Reshaping a nanobody against an MCM AAA-lid domain-containing protein

Our target is a tetrapod MCM AAA-lid domain-containing protein, or possibly one domain of it: MSATARKRKEELAQALKKLIQSKGKTPALKYQQLFEDLRAQSDSAITKDMFDEALHALADEDYLTVTGKTVRLL

Our starting binder is a nanobody of 118 residues: QVQLVESGGGLVQAGGSLRLSCAASGSISSILNMGWYRQAPGKQRDFLAVIFSDGTIEYADSVKGRFTISRDNAKNTAYLQMNSLKVEDTAVYYCAARFESNPGIRYWGQGTQVTVSS

Predicted starting complex, target first:
């Protein structure tokens, strides 16, 4: 992974974290809605693979869980 | 303004059981989730279990079948029932929670020591 690709991945994970936090008291978030919302606020094209990678990174640090099509903030 | 206080830790023989409690107090808005974590000496803090406001429960694979999380909403309290304890369960156990008023912050208790002897 190049240094530029790593920086982009970290930035996307941070953007996703902030987006999830902005959902306030919603305990269960829909995967597809999060994806569309992140794409809508980004200046760059965001692919499904990029989104899944960011989501996986946050899950690995116990920030959230993913069950089926549902995302929940831990 | 919000405090989480764990209780129920202690020394227990391998194969034994222990029940931890975590009471939330202070200016409590709606509880979004309450969960349990542990940290053994020299290791990272590990997720164990969480119960969400809608009643959904998630467990780490390492404790599935041995540990049970539950909640008493009237008391703003979560519990962790730990059965079939092993020496490798020895750790400081932490309660954590998120609240509606500040959902970006995970609040932590101070921890309670659980020691499992052979």
């Amino acid at each position: 992974m190049s240094a530029t690709a790593r920086k982009r991945k970290e930035e996307l994970a941070q953007a996703l974290k902030k987006l999830i936090q902005s959902k306030g008291k919603t305990p269960a978030l829909k995967y597809q809605q999060l994806f569309e919302d992140l794409r809508a606020q980004s200046d760059s094209a965001i692919t499904k693979d990029m989104f899944d990678e960011a989501l996986h990174a946050l899950a690995d640090e116990d920030y959230l869980t993913v069950t089926g099509k549902t995302v929940r903030l831990l | 303004q919000v405090q989480l206080v764990e209780s129920g830790g202690g020394l227990v023989q391998a194969g034994g059981s222990l029940r931890l409690s975590c009471a939330a107090s202070g200016s409590i808005s709606s509880i979004l989730n309450m969960g349990w974590y542990r940290q053994a000496p020299g290791k990272q803090r590990d997720f164990l279990a969480v119960i969400f406001s809608d009643g959904t429960i998630e467990y780490a694979d390492s404790v599935k079948g041995r540990f049970t999380i539950s909640r008493d909403n009237a008391k703003n309290t979560a519990y962790l029932q730990m059965n079939s304890l092993k020496v490798e369960d020895t750790a400081v156990y932490y309660c954590a929670a998120r609240f509606e008023s500040n959902p970006g912050i995970r609040y932590w208790g101070q921890g309670t020591q659980v020691t499992v002897s052979s």

The site comprises the target's helical Q21, its strand residues T65, T67, R72 and L73, and its loop residues G24, K25, P27, D62, Y63 and L74. Numbering runs sequentially along each chain and follows no antibody scheme. Every complex here is a computed model, and every binding outcome is a prediction drawn from it, with nothing measured. Each step makes replacements in the incumbent, the best binder so far.

Q: Binder R106, in CDR3, hydrogen-bonds to the backbone of target D62 and L74 and rests against L74. What would you expect R106→S to do to binding, if anything?

A: Probably weaken it greatly. The model finds no reliable binding arrangement. Serine is uncharged and presumably too short to reach those backbone atoms.

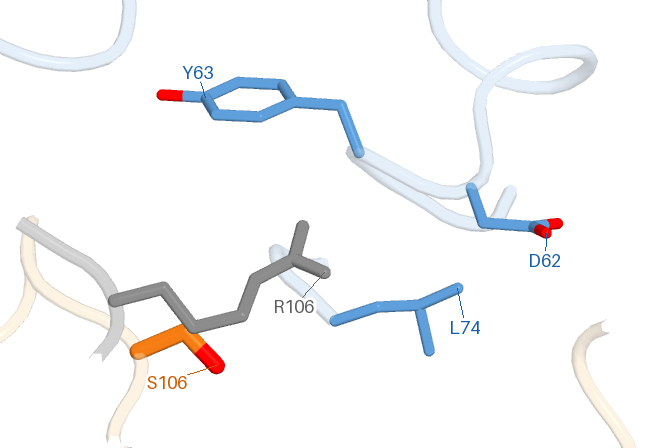
R106→S beside target D62, Y63 and L74, with the old side chain gray, the new one orange and target residues blue. Here and below, any dashes link polar atoms that lie close in one sampled model; a bond that most other predictions lack is treated as absent in the text.

Q: Binder N33, in CDR1, hydrogen-bonds to the backbone of target L73. Does the N33→K variant bind less or more avidly than the incumbent?

A: Far less avidly, by prediction, with no convincing placement. A long, charged lysine probably cannot fit where a compact amide meets the target's strand.

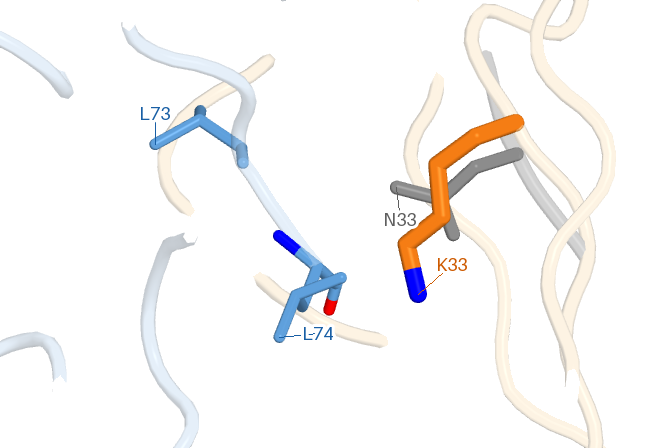
N33→K beside target L73 and L74.

Q: In CDR2, binder S53 grazes target P27, and binder D54 forms a salt bridge with target R72. Should we expect S53→Y + D54→Y to boost binding?

A: No, expect a decline. Y53 lies against target K25 and hydrogen-bonds to it, while Y54 meets target P27. Target R72 now pairs with binder E58 and loses its hydrogen bond to binder T56. The new contacts may not repay that disturbance, though neither replacement is tested alone.

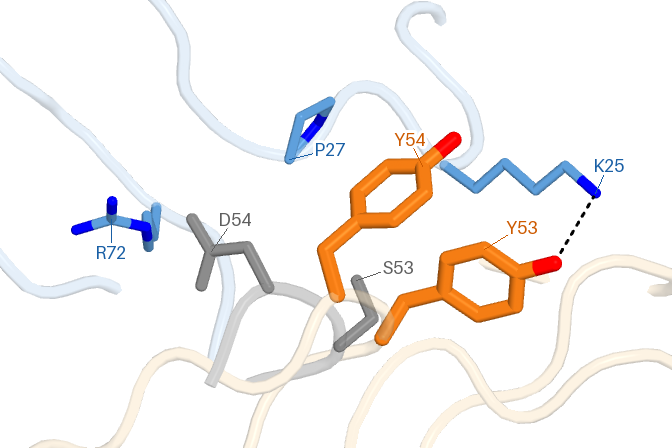
S53→Y + D54→Y beside target K25, P27 and R72.

Q: In CDR3, binder P103 rests on target G24, and binder G104 brushes target Q21. In the model, does P103→I + G104→F tighten or loosen the complex?

A: Neither; modelled binding is about the same, and the incumbent stays. Both new side chains lean on target Q21, and I103 keeps the G24 contact. Covering a flexible polar side chain with bulky hydrophobic groups may bring little.

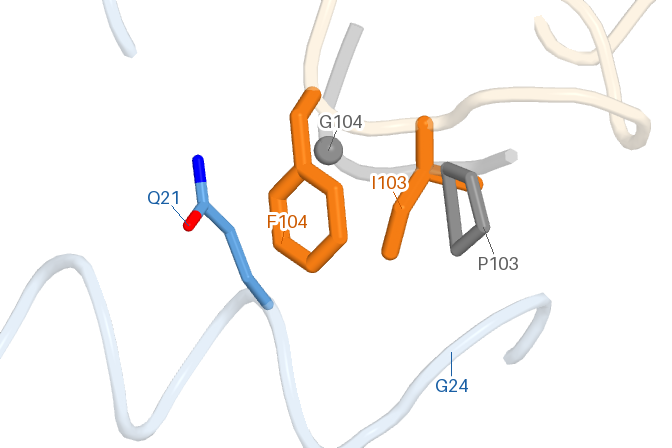
P103→I + G104→F beside target Q21 and G24.

Q: Binder R98, in CDR3, lies against target L73 and L74 and hydrogen-bonds to the L74 backbone. What would you expect from R98→T?

A: Much weaker predicted binding, with no dependable docking. Threonine probably replaces neither arginine's long aliphatic stem nor its hydrogen-bonding tip.

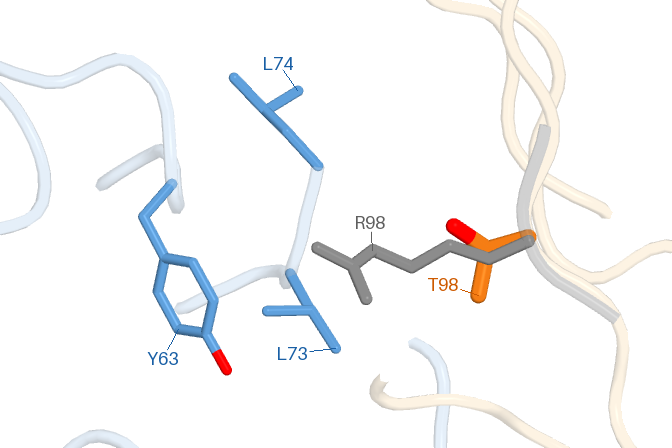
R98→T, overlaid on the incumbent's pose, with target Y63, L73 and L74.

Q: Binder N33 bonds to the target's L73 backbone, and binder F52, in CDR2, presses on target R72. Does N33→L + F52→Y bind less or more avidly?

A: Less avidly, the model predicts. L33 contacts target L73 and L74, while Y52 meets target P27 and R72 and takes over the L73 backbone bond. Binder F47 gains a backbone hydrogen bond with target D62. However, binder D54 and T56 lose their polar links to R72, and binder E58 its bond to target T67. Those losses plausibly outweigh the gains.

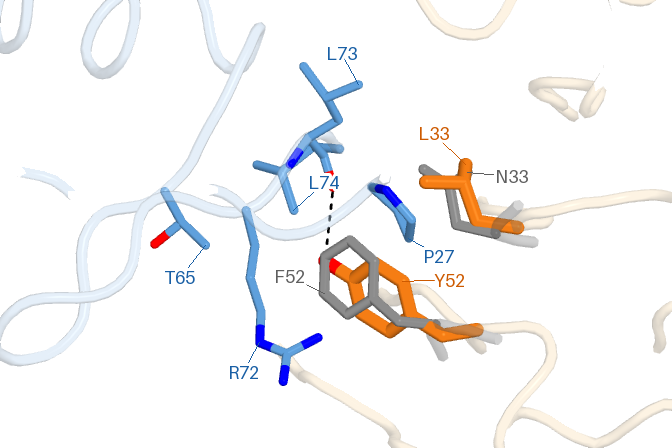
N33→L + F52→Y beside target P27, T65, R72, L73 and L74.

Q: Consider binder F52 alone, its ring against target R72. Should we expect F52→K to boost binding?

A: No, expect a steep decline. The binder has no well-defined position. An aromatic ring suits an arginine neighbour, whereas lysine likely brings two positive charges together.

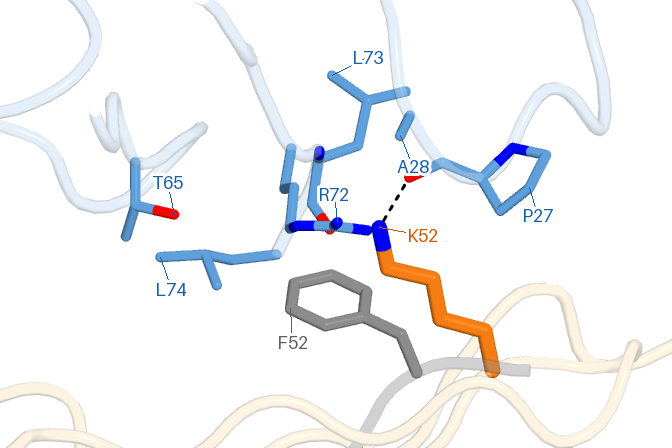
F52→K beside target P27, A28, T65, R72, L73 and L74.

Q: Binder G104 only skims target Q21. Does G104→L tighten or loosen the modelled complex?

A: Neither; predicted binding hardly moves, and glycine stays. Leucine settles against Q21, again suggesting that extra contact here is worth little.

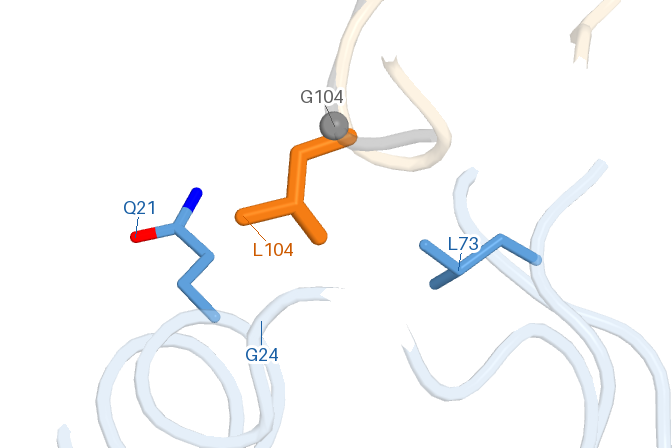
G104→L, with the incumbent overlaid on the new pose, beside target Q21, G24 and L73.

Q: Binder E58, in CDR2, hydrogen-bonds to target T67, while binder R106 holds the target backbone at D62 and L74. What might E58→R + R106→K do to binding?

A: Weaken it severely, by prediction, leaving no credible arrangement. Lysine keeps the charge but lacks arginine's forked set of hydrogen-bond donors, and R58 might repel target R72. Either replacement could be responsible.

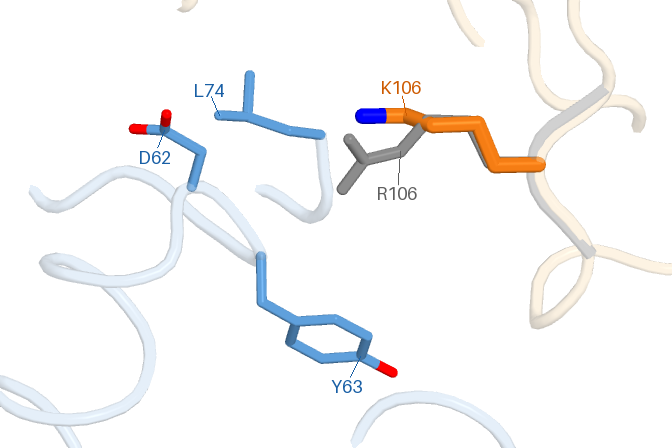
R106→K, overlaid on the incumbent's pose, with target D62, Y63 and L74.

Q: Take binder E58 by itself, bonded to target T67. Does E58→I bind less or more avidly than the incumbent?

A: More avidly in the model, so it becomes the incumbent. Isoleucine only brushes target T65, T67 and R72, so contacts do not explain the gain. Perhaps partly burying glutamate's charge costs more than its hydrogen bond returns.

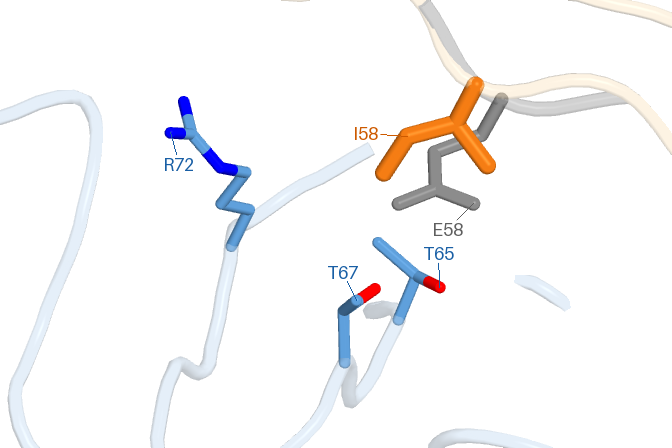
E58→I beside target T65, T67 and R72.

Q: Binder R98 still spans target L73 and L74, bonding to the latter's backbone. Should we expect R98→W to boost binding?

A: No, expect a large decline, with no trustworthy placement. Since small threonine and large tryptophan both fare badly, this position probably depends on arginine's particular reach, charge and donors.

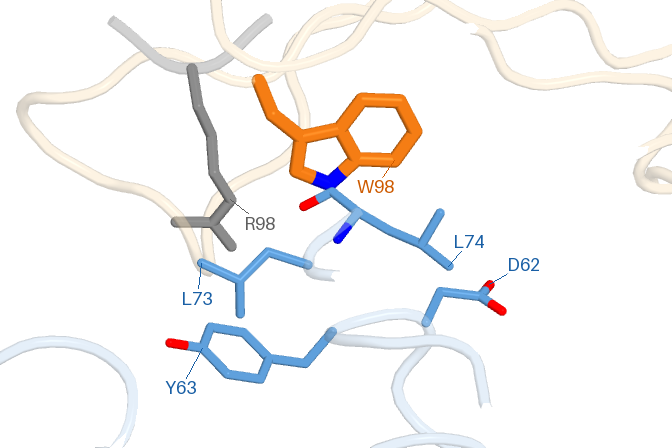
R98→W beside target D62, Y63, L73 and L74.

Q: Binder G104 grazes target Q21, and in this incumbent R106 bonds to the target's D62 backbone and rests on L74. Does G104→R + R106→W tighten or loosen the complex?

A: It loosens the modelled complex greatly, and no clear binding mode emerges. Losing R106 is the likelier cause, given the serine result, but R104 is not tested separately.

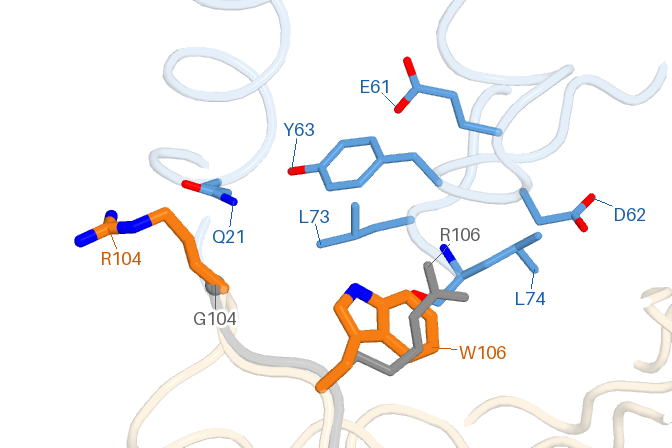
G104→R + R106→W, overlaid on the incumbent's pose, with target Q21, E61, D62, Y63, L73 and L74.

Q: In CDR2, binder T56 touches and hydrogen-bonds to target R72, while binder I58 skims target T65, T67 and R72. What would you expect T56→V + I58→Q to do?

A: Strengthen binding, the model predicts, and both are carried forward. V56 stays against R72 without the hydrogen bond, Q58 hydrogen-bonds to both target threonines, and binder R106 regains its bond to the target's L74 backbone. A neutral amide may satisfy those hydroxyls without burying a charge, though valine could also contribute.

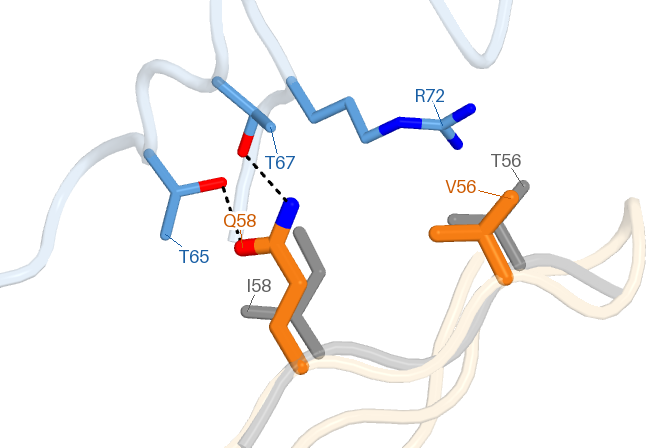
T56→V + I58→Q beside target T65, T67 and R72.

Q: Binder R106 again bonds to the backbone of both target D62 and L74. Does R106→I bind less or more avidly?

A: Less avidly, by prediction. Isoleucine makes no lasting contact with the target, and its side chain cannot donate hydrogen bonds, which likely accounts for the loss. The contacts do not tell us why this drop is milder than serine's.

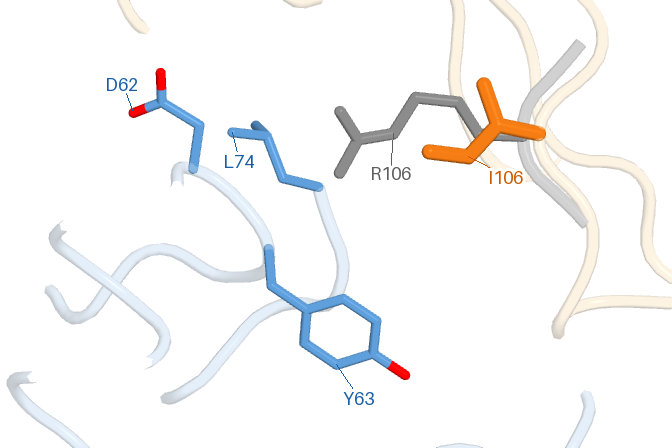
R106→I beside target D62, Y63 and L74.

Q: Binder V50, in CDR2, sits against target L74, as does binder R106 with its bonds to the target backbone. Should we expect V50→F + R106→N to boost binding?

A: No, expect a sharp decline. F50 keeps contact with L74, but N106 scarcely reaches it. In the binder's framework, Y37 gains a bond to the target's D62 backbone and F47 leans on D62. These apparently cannot offset the missing arginine, and the larger F50 may carry its own cost.

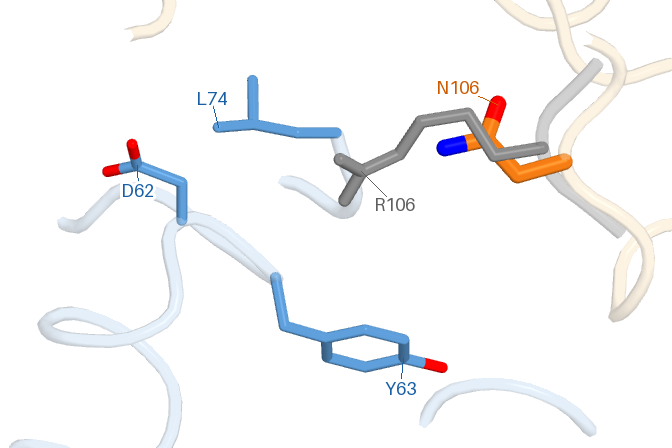
R106→N beside target D62, Y63 and L74.

Q: Binder P103 lies on target G24, and binder G104 lightly touches target Q21. Does P103→V + G104→A tighten or loosen the complex?

A: It tightens the modelled complex, giving a new incumbent. V103 contacts both Q21 and G24, while A104 still only grazes Q21. The bulkier isoleucine and phenylalanine reach the same residues without benefit, so contact alone is no explanation. The smaller pair may favor a more suitable loop shape.

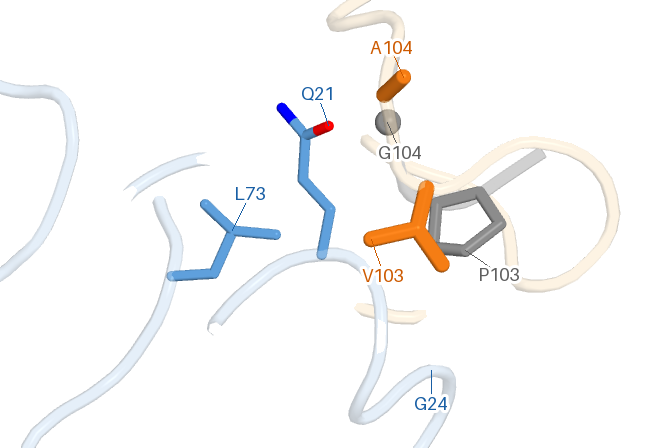
P103→V + G104→A beside target Q21, G24 and L73.

Q: Binder F52 now rests on target R72 and L74. What would you expect F52→Y to do on its own?

A: Probably nothing much to predicted binding, so phenylalanine stays. Y52 contacts target R72 and L73 and bonds to the L73 backbone. Binder L32, Q58 and V103 gain packing against target P27, T65 and L73, respectively. But target L74 loses its contact with binder N33 and its bond from binder R106, so gains and losses may cancel.

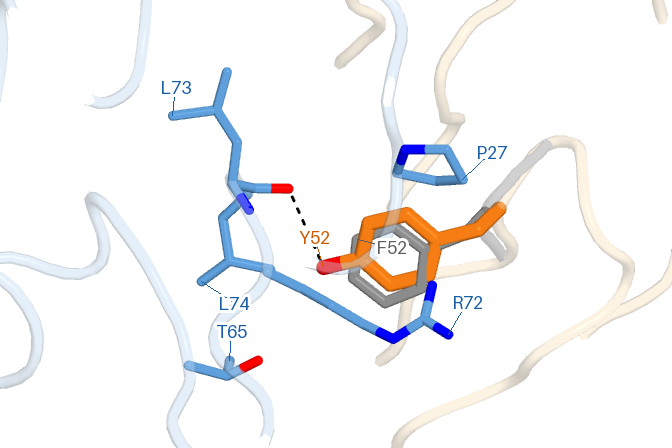
F52→Y beside target P27, T65, R72, L73 and L74.

Q: Binder R98 and R106 both lie against target L74 and bond to its backbone, also reaching target L73 and D62, respectively. Does R98→L + R106→L bind less or more avidly?

A: Far less avidly in the model, which cannot place the binder with confidence. Leucines offer hydrophobic surface, but this end of the target seems to need hydrogen-bond donors too.

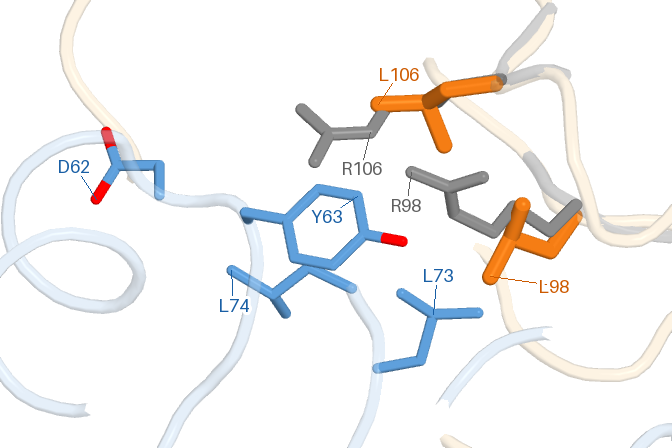
R98→L + R106→L, overlaid on the incumbent's pose, with target D62, Y63, L73 and L74.

The best design overall carries T56→V + E58→Q + P103→V + G104→A. It has a confidently modelled interface and is predicted to bind far better than the start: QVQLVESGGGLVQAGGSLRLSCAASGSISSILNMGWYRQAPGKQRDFLAVIFSDGVIQYADSVKGRFTISRDNAKNTAYLQMNSLKVEDTAVYYCAARFESNVAIRYWGQGTQVTVSS

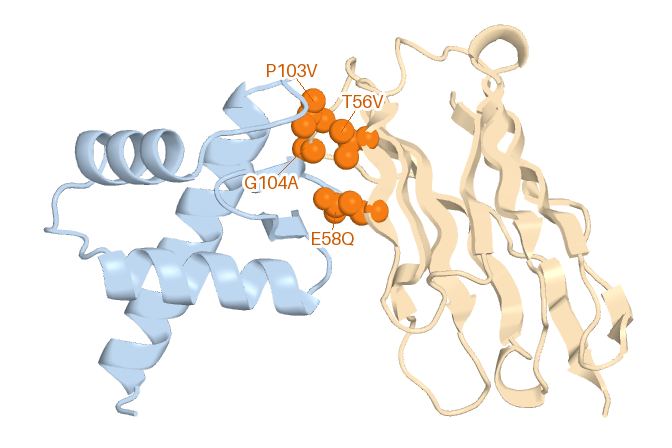
The final complex, with the target pale blue, the binder pale orange and side chains that differ from the start as orange spheres.

What, then, does this target want? The predictions favor arginines at binder positions 98 and 106, bonding to the target backbone around D62 and L74. Nearby, they favor keeping the compact binder N33 against the target's L73 backbone, and an aromatic ring at binder position 52 against target R72. The best design also retains F47 and V50 against target L74, L32 and E100 against target K25, and the D54 salt bridge to target R72.

Predicted gains come from modest changes around that core: an uncharged residue at binder position 58, best as glutamine alongside V56, and the small pair V103 and A104 near target Q21 and G24. The predictions argue against replacing either arginine, putting lysine at binder position 33 or 52, or pairing tyrosines at 53 and 54, and they offer no reward for extra bulk at 104.